The target is Halobacterial output domain-containing protein, and the binder is a nanobody; residues are numbered sequentially along each chain as shown.

Target sequence: MSTTITLEPADEIPADCRVCHYDELGESAKARLPALTRGPPDSDESSGRQTATADDAFLESLGDCDLVKFTDYYVLSVD

Starting nanobody: QVQLQESGGGLVQPGGSLRLSCAASGTGAGLYIMGWYRQAPGKERELVASIFGRGRTKYAESVEGRFTISRDNVKNTLYLQMNSLKPEDTAMYYCRDQIRNSWGQGTQVTVSS

Backbone model:
Amino acid sequence: MSTTITLEPADEIPADCRVCHYDELGESAKARLPALTRGPPDSDESSGRQTATADDAFLESLGDCDLVKFTDYYVLSVD
Amino acid sequence: QVQLQESGGGLVQPGGSLRLSCAASGTGAGLYIMGWYRQAPGKERELVASIFGRGRTKYAESVEGRFTISRDNVKNTLYLQMNSLKPEDTAMYYCRDQIRNSWGQGTQVTVSS
């Protein structure tokens, strides 16, 4: 089963969000987030939005967080 | 540049049901963290329900058990199912993209009596 996850930078933290810091995440998330949070320097995707295929191990390593704090705050969304 | 358009409001009797919709359009119109707010005349706008990017939901105490927020990311549409409506639910209802700080124009819900 393949799931798509989206990361988008967030300037504001909505009320009642569960924010997890990078150090709280499982190994799969720790290994992948640095690459996922770096967009190409000359990308037309000015929002900083990143989308990737996520396996079950990656999704579990994110826990139940709504946003993750790494270098910035990133909202997590799955589809 | 997300544009939000509410629909589904109307006049309903106490105990009735309505389903509100909020269609998102524009560049980057994914629905990440969304909320429904309402504002009755002479009152402050209040958060009614939230849905988060991984599907977690939260409700105001006054509507829990009666209202259900949901989302269809294929259609980029946010929903609010409102059951067991009361006169106190009468208000203008707004959807909001909480990450992009964008609001819809609102849809009126009136519960008669």

Every structure and every verdict on binding below was computed; nothing was measured in the laboratory.

## Trial 1: positions 56 and 58

The first candidate carried two mutations in CDR2 of the binder, arginine 56 to histidine and lysine 58 to tyrosine. In the starting design, Arg56 hydrogen-bonded through its side chain to the backbone of target Asp16 and formed a salt bridge with target Asp66. Lys58 packed against Asp16 and paired with its charge.

With these two mutations, binding was predicted to weaken greatly, so the start remained the running best. The model gave no trustworthy placement for either new side chain. A likely reason is the loss of positive charge opposite two acidic target residues, though the two mutations cannot be separated.

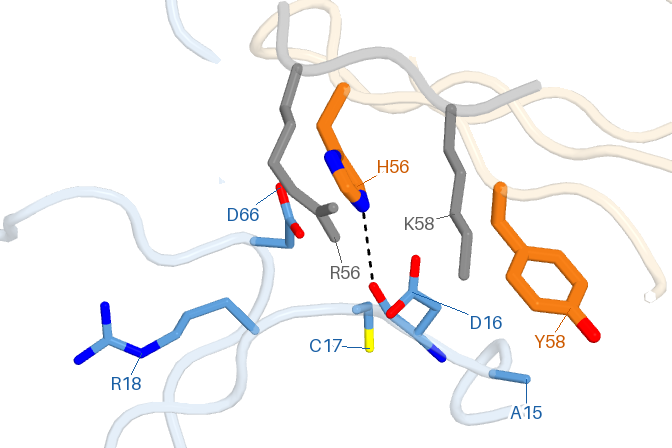
Close-up of arginine 56 to histidine and lysine 58 to tyrosine near target residues Asp16, Arg18 and Asp66, with the old side chains in gray, the new ones in orange and the target in blue. The close-ups each come from a single predicted structure, whose polar contacts are dashed; the text follows the consensus of the predictions, so the two can differ.

## Trial 2: positions 30 and 52

Next came glycine 30 to tyrosine in CDR1 and phenylalanine 52 to tyrosine in CDR2. Gly30 had no steady contact with the target, while Phe52 packed on target Asp16, Cys17 and Asp66.

Binding after this pair was predicted to be clearly stronger, and both mutations were carried forward. Tyr30 now packed on Thr6, Arg49 and Ser77 and hydrogen-bonded to Thr6 and Asp79. Tyr52 kept the packing of its predecessor. Elsewhere, binder Arg71 gained a salt bridge with Asp79, while Arg54 gave up some of its contacts. The new aromatic side chain at position 30 probably helped by filling a spot that glycine left empty, but the pair was tested only together.

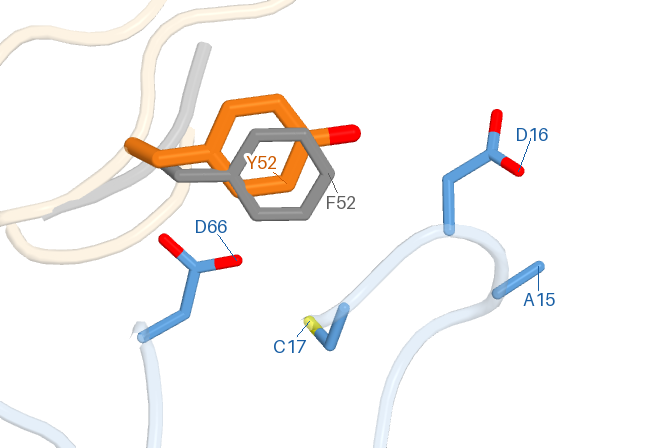
Close-up of phenylalanine 52 to tyrosine beside target residues Asp16, Cys17 and Asp66.

## Trial 3: positions 53 and 99

This candidate combined glycine 53 to tyrosine in CDR2 with isoleucine 99 to tryptophan in CDR3. Gly53 shared a backbone-to-backbone hydrogen bond with target Val78. Ile99 packed on target Ala10, Pro14 and Val75.

Had these mutations been introduced, the predicted verdict was a severe impairment, and the running best stood. Neither new side chain could be placed with confidence. Both replacements are much bulkier than the residues they displaced, so crowding is a plausible cause, but no contacts are available to confirm it.

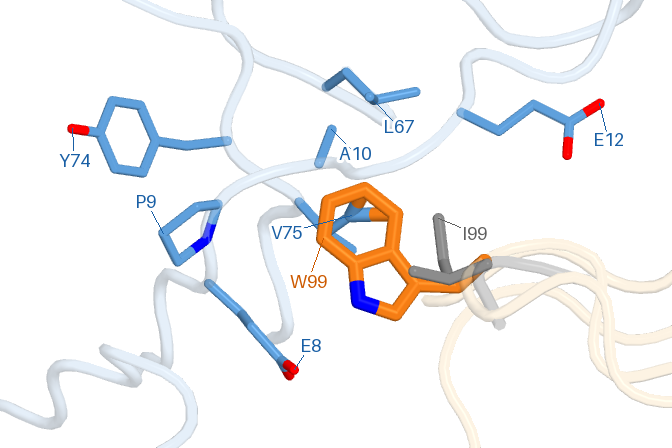
Close-up of isoleucine 99 to tryptophan near target residues Ala10, Glu12 and Val75.

## Trial 4: positions 29 and 30

Two neighbors in CDR1 changed here: alanine 29 to serine and tyrosine 30 to phenylalanine. Ala29 only grazed target Arg49. Tyr30 packed on Thr6, Arg49 and Ser77 and hydrogen-bonded to Thr6 and Asp79.

Grafting the pair onto the running best was predicted to leave its grip on the target about the same, so neither mutation was kept. Phe30 retained all of the packing but lost both hydrogen bonds, and the bond from the backbone of Gly28 to Arg49 disappeared as well. This suggests that the aromatic ring matters more at position 30 than the hydroxyl does.

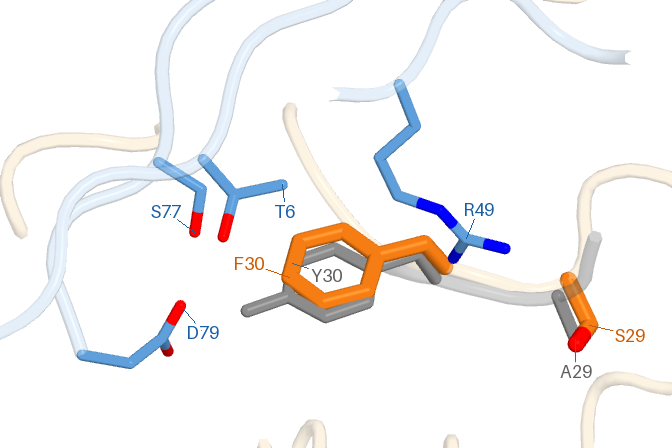
Close-up of tyrosine 30 to phenylalanine and alanine 29 to serine near target residues Thr6, Arg49, Ser77 and Asp79.

## Trial 5: positions 33 and 53

Isoleucine 33 to tyrosine in CDR1 was paired with glycine 53 to threonine in CDR2. Ile33 packed on target Pro14 and Val75, a small greasy patch, and Gly53 made its backbone pairing with Val78.

With this pair, binding was predicted to fall sharply, and the running best was unchanged. No reliable position emerged for either side chain. Both mutations add bulk, which may not fit, but the model cannot say which did the damage.

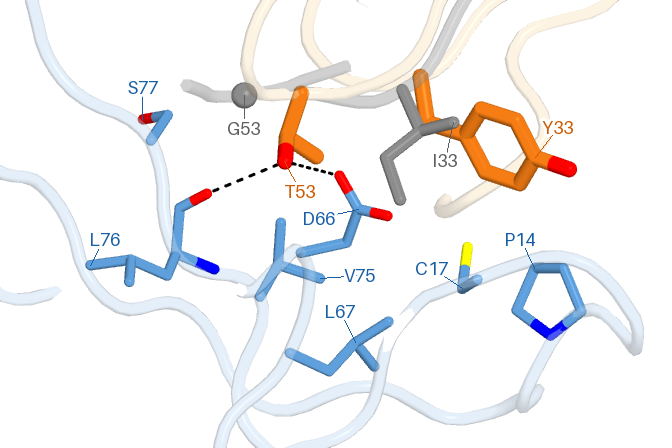
Close-up of glycine 53 to threonine and isoleucine 33 to tyrosine near target residues Pro14, Val75 and Ser77.

## Trial 6: positions 30 and 58

The next candidate had tyrosine 30 to serine and lysine 58 to asparagine. Tyr30 supplied the packing and hydrogen bonds described above, and Lys58 held a salt bridge with target Asp16.

Binding after these mutations was predicted to be much weaker, and neither was adopted. The new side chains could not be placed confidently. Serine has no ring to pack with and asparagine has no charge to offer Asp16, so either loss could have contributed.

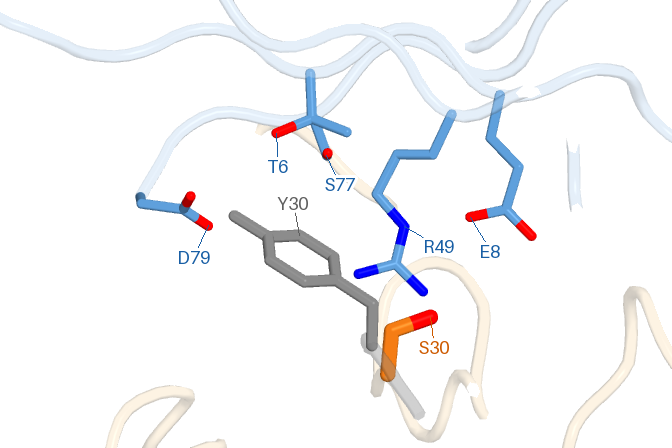
Close-up of tyrosine 30 to serine near target residues Thr6, Arg49, Ser77 and Asp79.

## Trial 7: positions 29 and 58

Alanine 29 to glutamate came together with lysine 58 to threonine. Ala29 still only grazed Arg49, and Lys58 paired with Asp16.

If the two were introduced, the predicted verdict was impairment, plain but not drastic, and the running best stayed. Glu29 did form a salt bridge with Arg49, and Arg54 recovered contacts with Leu62, Leu76 and the backbone of Cys65. Against that, Thr58 had no steady contact, and the salt bridge between Arg71 and Asp79 was lost. The likeliest inference is that the new charge pair did not make up for what went missing.

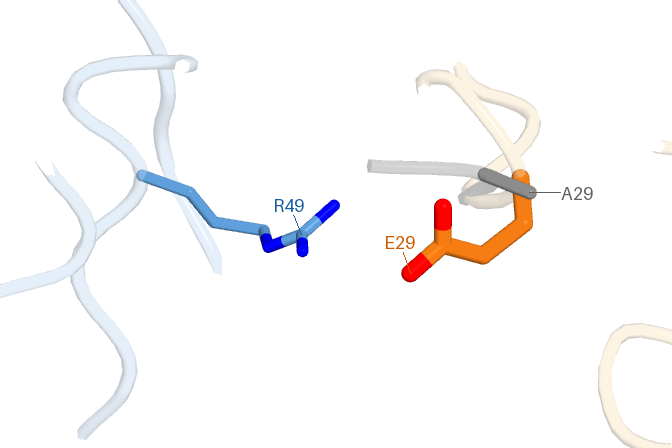
Close-up of alanine 29 to glutamate beside target residue Arg49.

## Trial 8: positions 56 and 58

Arginine 56 to tyrosine was combined with lysine 58 to methionine. Arg56 bonded to the backbone of Asp16, formed a salt bridge with Asp66, and lay against target Arg18 despite the like charge. Lys58 paired with Asp16.

Grafting these mutations onto the running best was predicted to loosen its grip on the target badly, and they were dropped. Neither side chain had a dependable placement. The pair removed two positive charges from an acidic part of the target, which probably explains at least part of the fall.

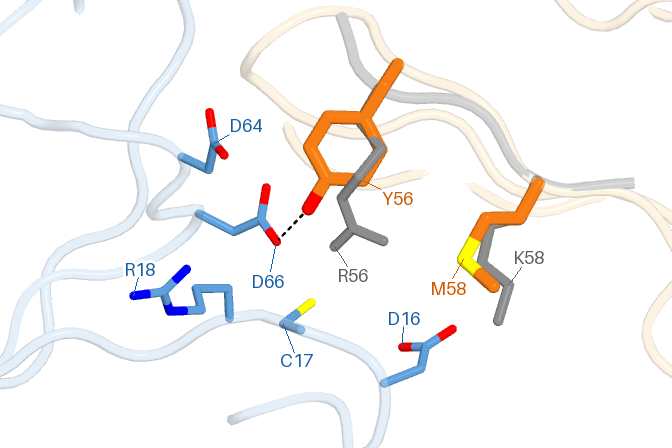
Close-up of arginine 56 to tyrosine and lysine 58 to methionine near target residues Asp16, Arg18 and Asp66.

## Trial 9: positions 30 and 99

This candidate joined tyrosine 30 to serine with isoleucine 99 to leucine. Tyr30 packed and hydrogen-bonded as before; Ile99 packed on Ala10, Pro14 and Val75.

With this pair, binding was predicted to weaken, and the running best held. Ser30 made only a glancing contact with target Glu8. Leu99 kept Ala10 and Val75 but lost Pro14. The loss of the tyrosine's broad contact surface is the more visible change, though leucine may also have played a part.

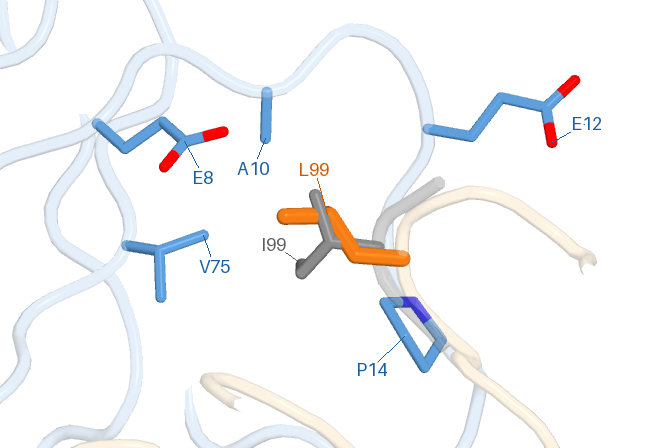
Close-up of isoleucine 99 to leucine near target residues Ala10, Pro14 and Val75.

## Trial 10: position 98

A single mutation in CDR3 followed, glutamine 98 to arginine. Gln98 made only slight contact with target Pro14.

Binding after this mutation was predicted to be clearly stronger, and Arg98 was carried forward. It packed on Pro14 and formed a salt bridge with Asp16, while Tyr52 gained a hydrogen bond to Asp16. Some packing by Ile33 and Ile99 was lost. Because nothing else was mutated, the gain belongs to this change, most likely through the added charge pairing.

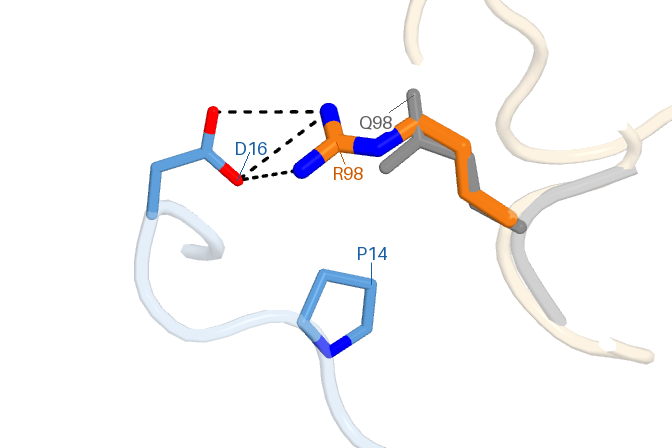
Close-up of glutamine 98 to arginine near target residues Pro14 and Asp16.

## Trial 11: positions 32 and 101

Tyrosine 32 to histidine in CDR1 was tried with asparagine 101 to serine in CDR3. Tyr32 packed on Thr6, Glu8, Val75, Leu76 and Ser77 and hydrogen-bonded to Glu8. Asn101 made slight contact with Glu12.

If introduced, the pair carried a predicted verdict of improvement, and both mutations joined the running best. His32 kept its hydrogen bond to Glu8, added one to Ser77, and packed on fewer residues. Ser101 packed on Glu12, and the backbone of Ile99 gained a bond with that of Asp11. Arg71 lost its contacts with Ser77 and Asp79. With gains and losses so mixed, the contacts do not show which mutation helped.

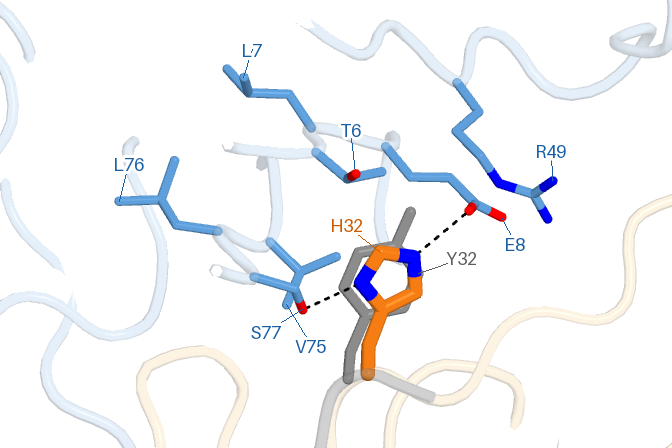
Close-up of tyrosine 32 to histidine near target residues Glu8, Val75 and Ser77.

## Trial 12: position 101

Serine 101 to alanine was tested alone. Ser101 packed on target Glu12.

Grafting it onto the running best was predicted to leave its grip on the target essentially unchanged, so serine stayed. Ala101 packed on Glu12 just as serine had. The serine hydroxyl therefore seems to contribute little here.

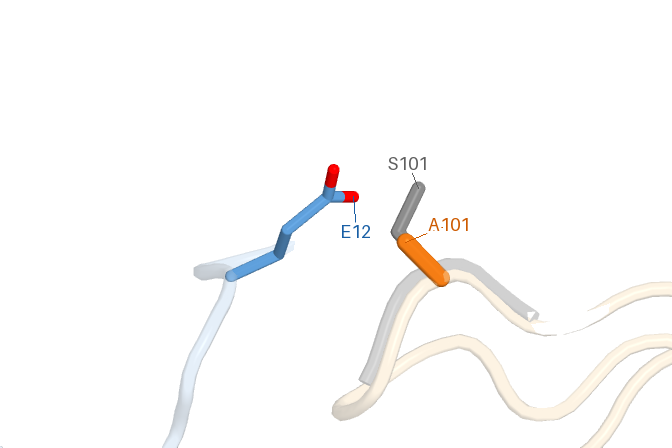
Close-up of serine 101 to alanine beside target residue Glu12.

## Trial 13: positions 30 and 33

Two CDR1 mutations came next, tyrosine 30 to arginine and isoleucine 33 to threonine. Tyr30 held its usual contacts with Thr6, Arg49, Ser77 and Asp79, and Ile33 packed on Val75.

With these mutations, binding was predicted to weaken greatly, and the running best was retained. Arg30 formed a salt bridge with Asp79 but sat close to the like charge of Arg49, and Thr33 only brushed Cys17 and Val75. Charge repulsion and a poorer greasy contact are both reasonable suspects.

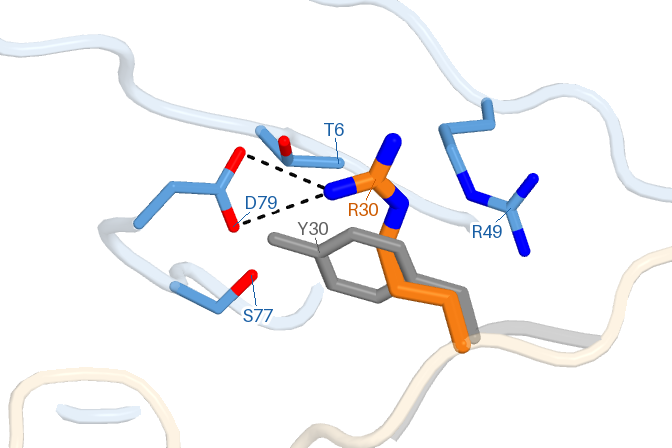
Close-up of tyrosine 30 to arginine near target residues Thr6, Arg49, Ser77 and Asp79.

## Trial 14: positions 54 and 98

Arginine 54 to serine in CDR2 was combined with arginine 98 to tyrosine in CDR3. Arg54 packed on Leu62 and Leu76 and hydrogen-bonded to the backbone of Leu59 and Gly63. Arg98 packed on Pro14 and paired with Asp16.

Binding after this pair was predicted to be far weaker, and neither mutation was kept. Ser54 made only faint contacts, and Tyr98 kept Pro14 without the salt bridge. Contacts of Ile99 and Ser101 with the loop at Asp11 and Glu12 also vanished. Serine is probably too short to replace arginine's reach, but the loss at position 98 could matter as well.

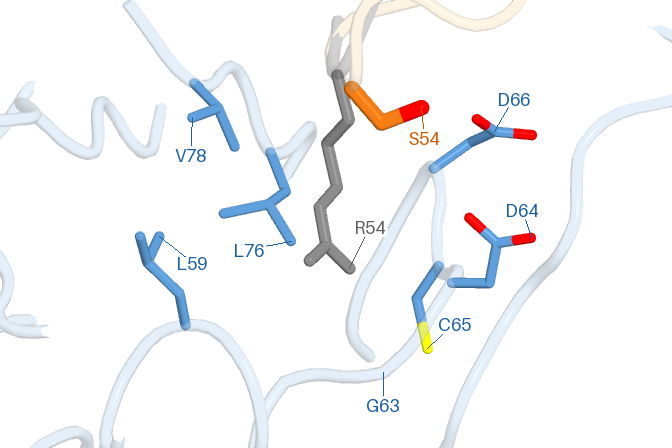
Close-up of arginine 54 to serine near target residues Leu59, Gly63, Cys65 and Leu76.

## Trial 15: positions 30 and 53

Tyrosine 30 to serine returned, this time with glycine 53 to glutamate. Tyr30 had its established packing and hydrogen bonds, and Gly53 its backbone pairing with Val78.

If introduced, these mutations carried a predicted verdict of severe impairment, and the running best remained. Neither side chain was placed reliably, so the contacts cannot explain the result. Losing the ring at position 30 fits the earlier pattern.

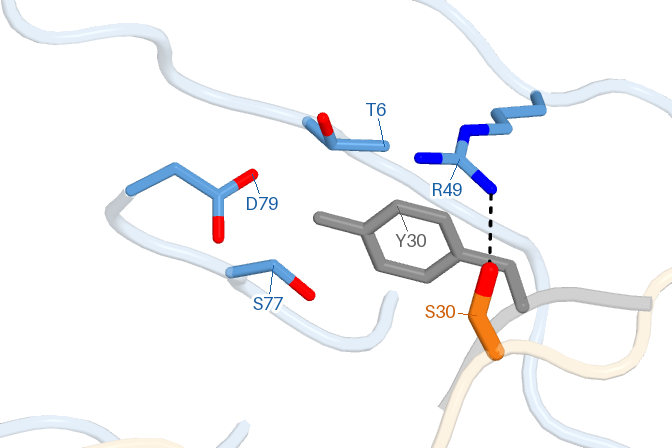
Close-up of tyrosine 30 to serine near target residues Thr6, Arg49, Ser77 and Asp79.

## Trial 16: positions 28 and 54

The last candidate had glycine 28 to phenylalanine and arginine 54 to tryptophan. Gly28 used its backbone to hydrogen-bond to Arg49, and Arg54 bridged Leu59, Leu62, Gly63 and Leu76.

Grafting the pair onto the running best was predicted to loosen its grip on the target, and neither was adopted. Phe28 kept the backbone bond. Trp54 packed on Leu59, Leu62 and Val78 and bonded to the backbone of Cys65, but Tyr52 lost its packing on Asp66. Tryptophan made good contacts of its own, so the contacts leave the decline largely unexplained.

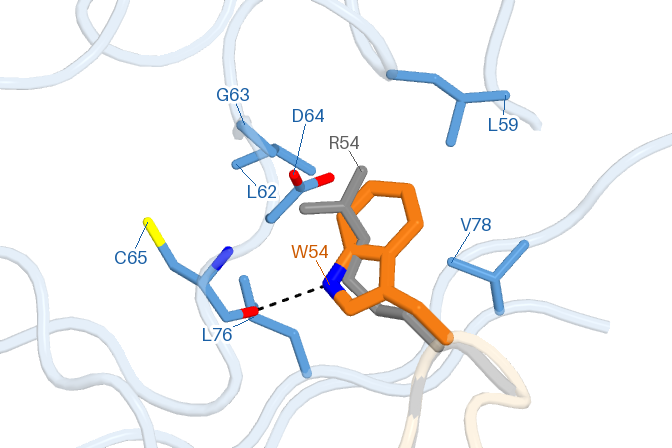
Close-up of arginine 54 to tryptophan near target residues Leu59, Leu62, Cys65 and Val78.

## What this target wants from a binder

The best design was the candidate from trial 11, carrying Tyr30, His32, Tyr52, Arg98 and Ser101. It was predicted to bind far better than the start, with moderate confidence in its modelled interface.

Final nanobody: QVQLQESGGGLVQPGGSLRLSCAASGTGAYLHIMGWYRQAPGKERELVASIYGRGRTKYAESVEGRFTISRDNVKNTLYLQMNSLKPEDTAMYYCRDRIRSSWGQGTQVTVSS

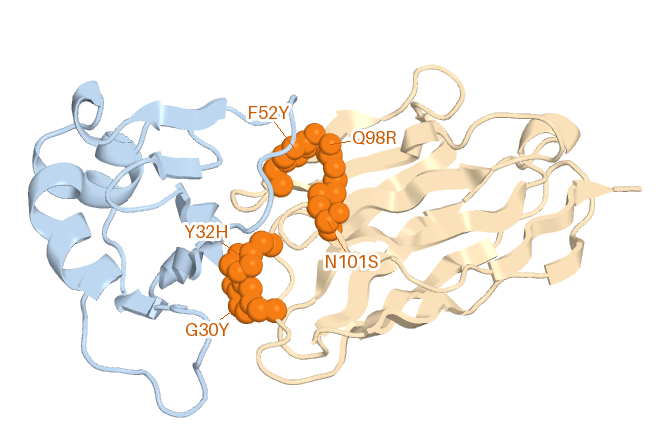
The whole final complex, with the target in pale blue, the binder in pale orange and the side chains that differ from the start as orange spheres.

The predictions favor positive charge around target Asp16 and Asp66. Arg98 has the clearest support, since it was tested alone. Arg56 and Lys58 belong to the same group: every replacement tried there scored worse, though always alongside another mutation.

Position 30 favors an aromatic side chain against Thr6, Arg49 and Ser77. Phenylalanine did about as well as tyrosine, whereas candidates with serine or arginine there fared worse. At position 54, a long side chain that can both pack on leucines and bond to the target backbone looks best; serine and tryptophan each came with a decline, again in company.

Glycine 53 is best left alone, since tyrosine, threonine and glutamate all accompanied large losses. Isoleucine suits positions 33 and 99, near Pro14 and Val75, better than the larger, more polar or reshaped side chains tried. Position 101 needs only something small, as serine and alanine were equivalent. Histidine at 32 is acceptable and perhaps helpful, but its own share was never isolated.

What to avoid, on these predictions, is removing positive charge near Asp16, adding bulk at position 53, and trading the ring at position 30 for a small polar side chain.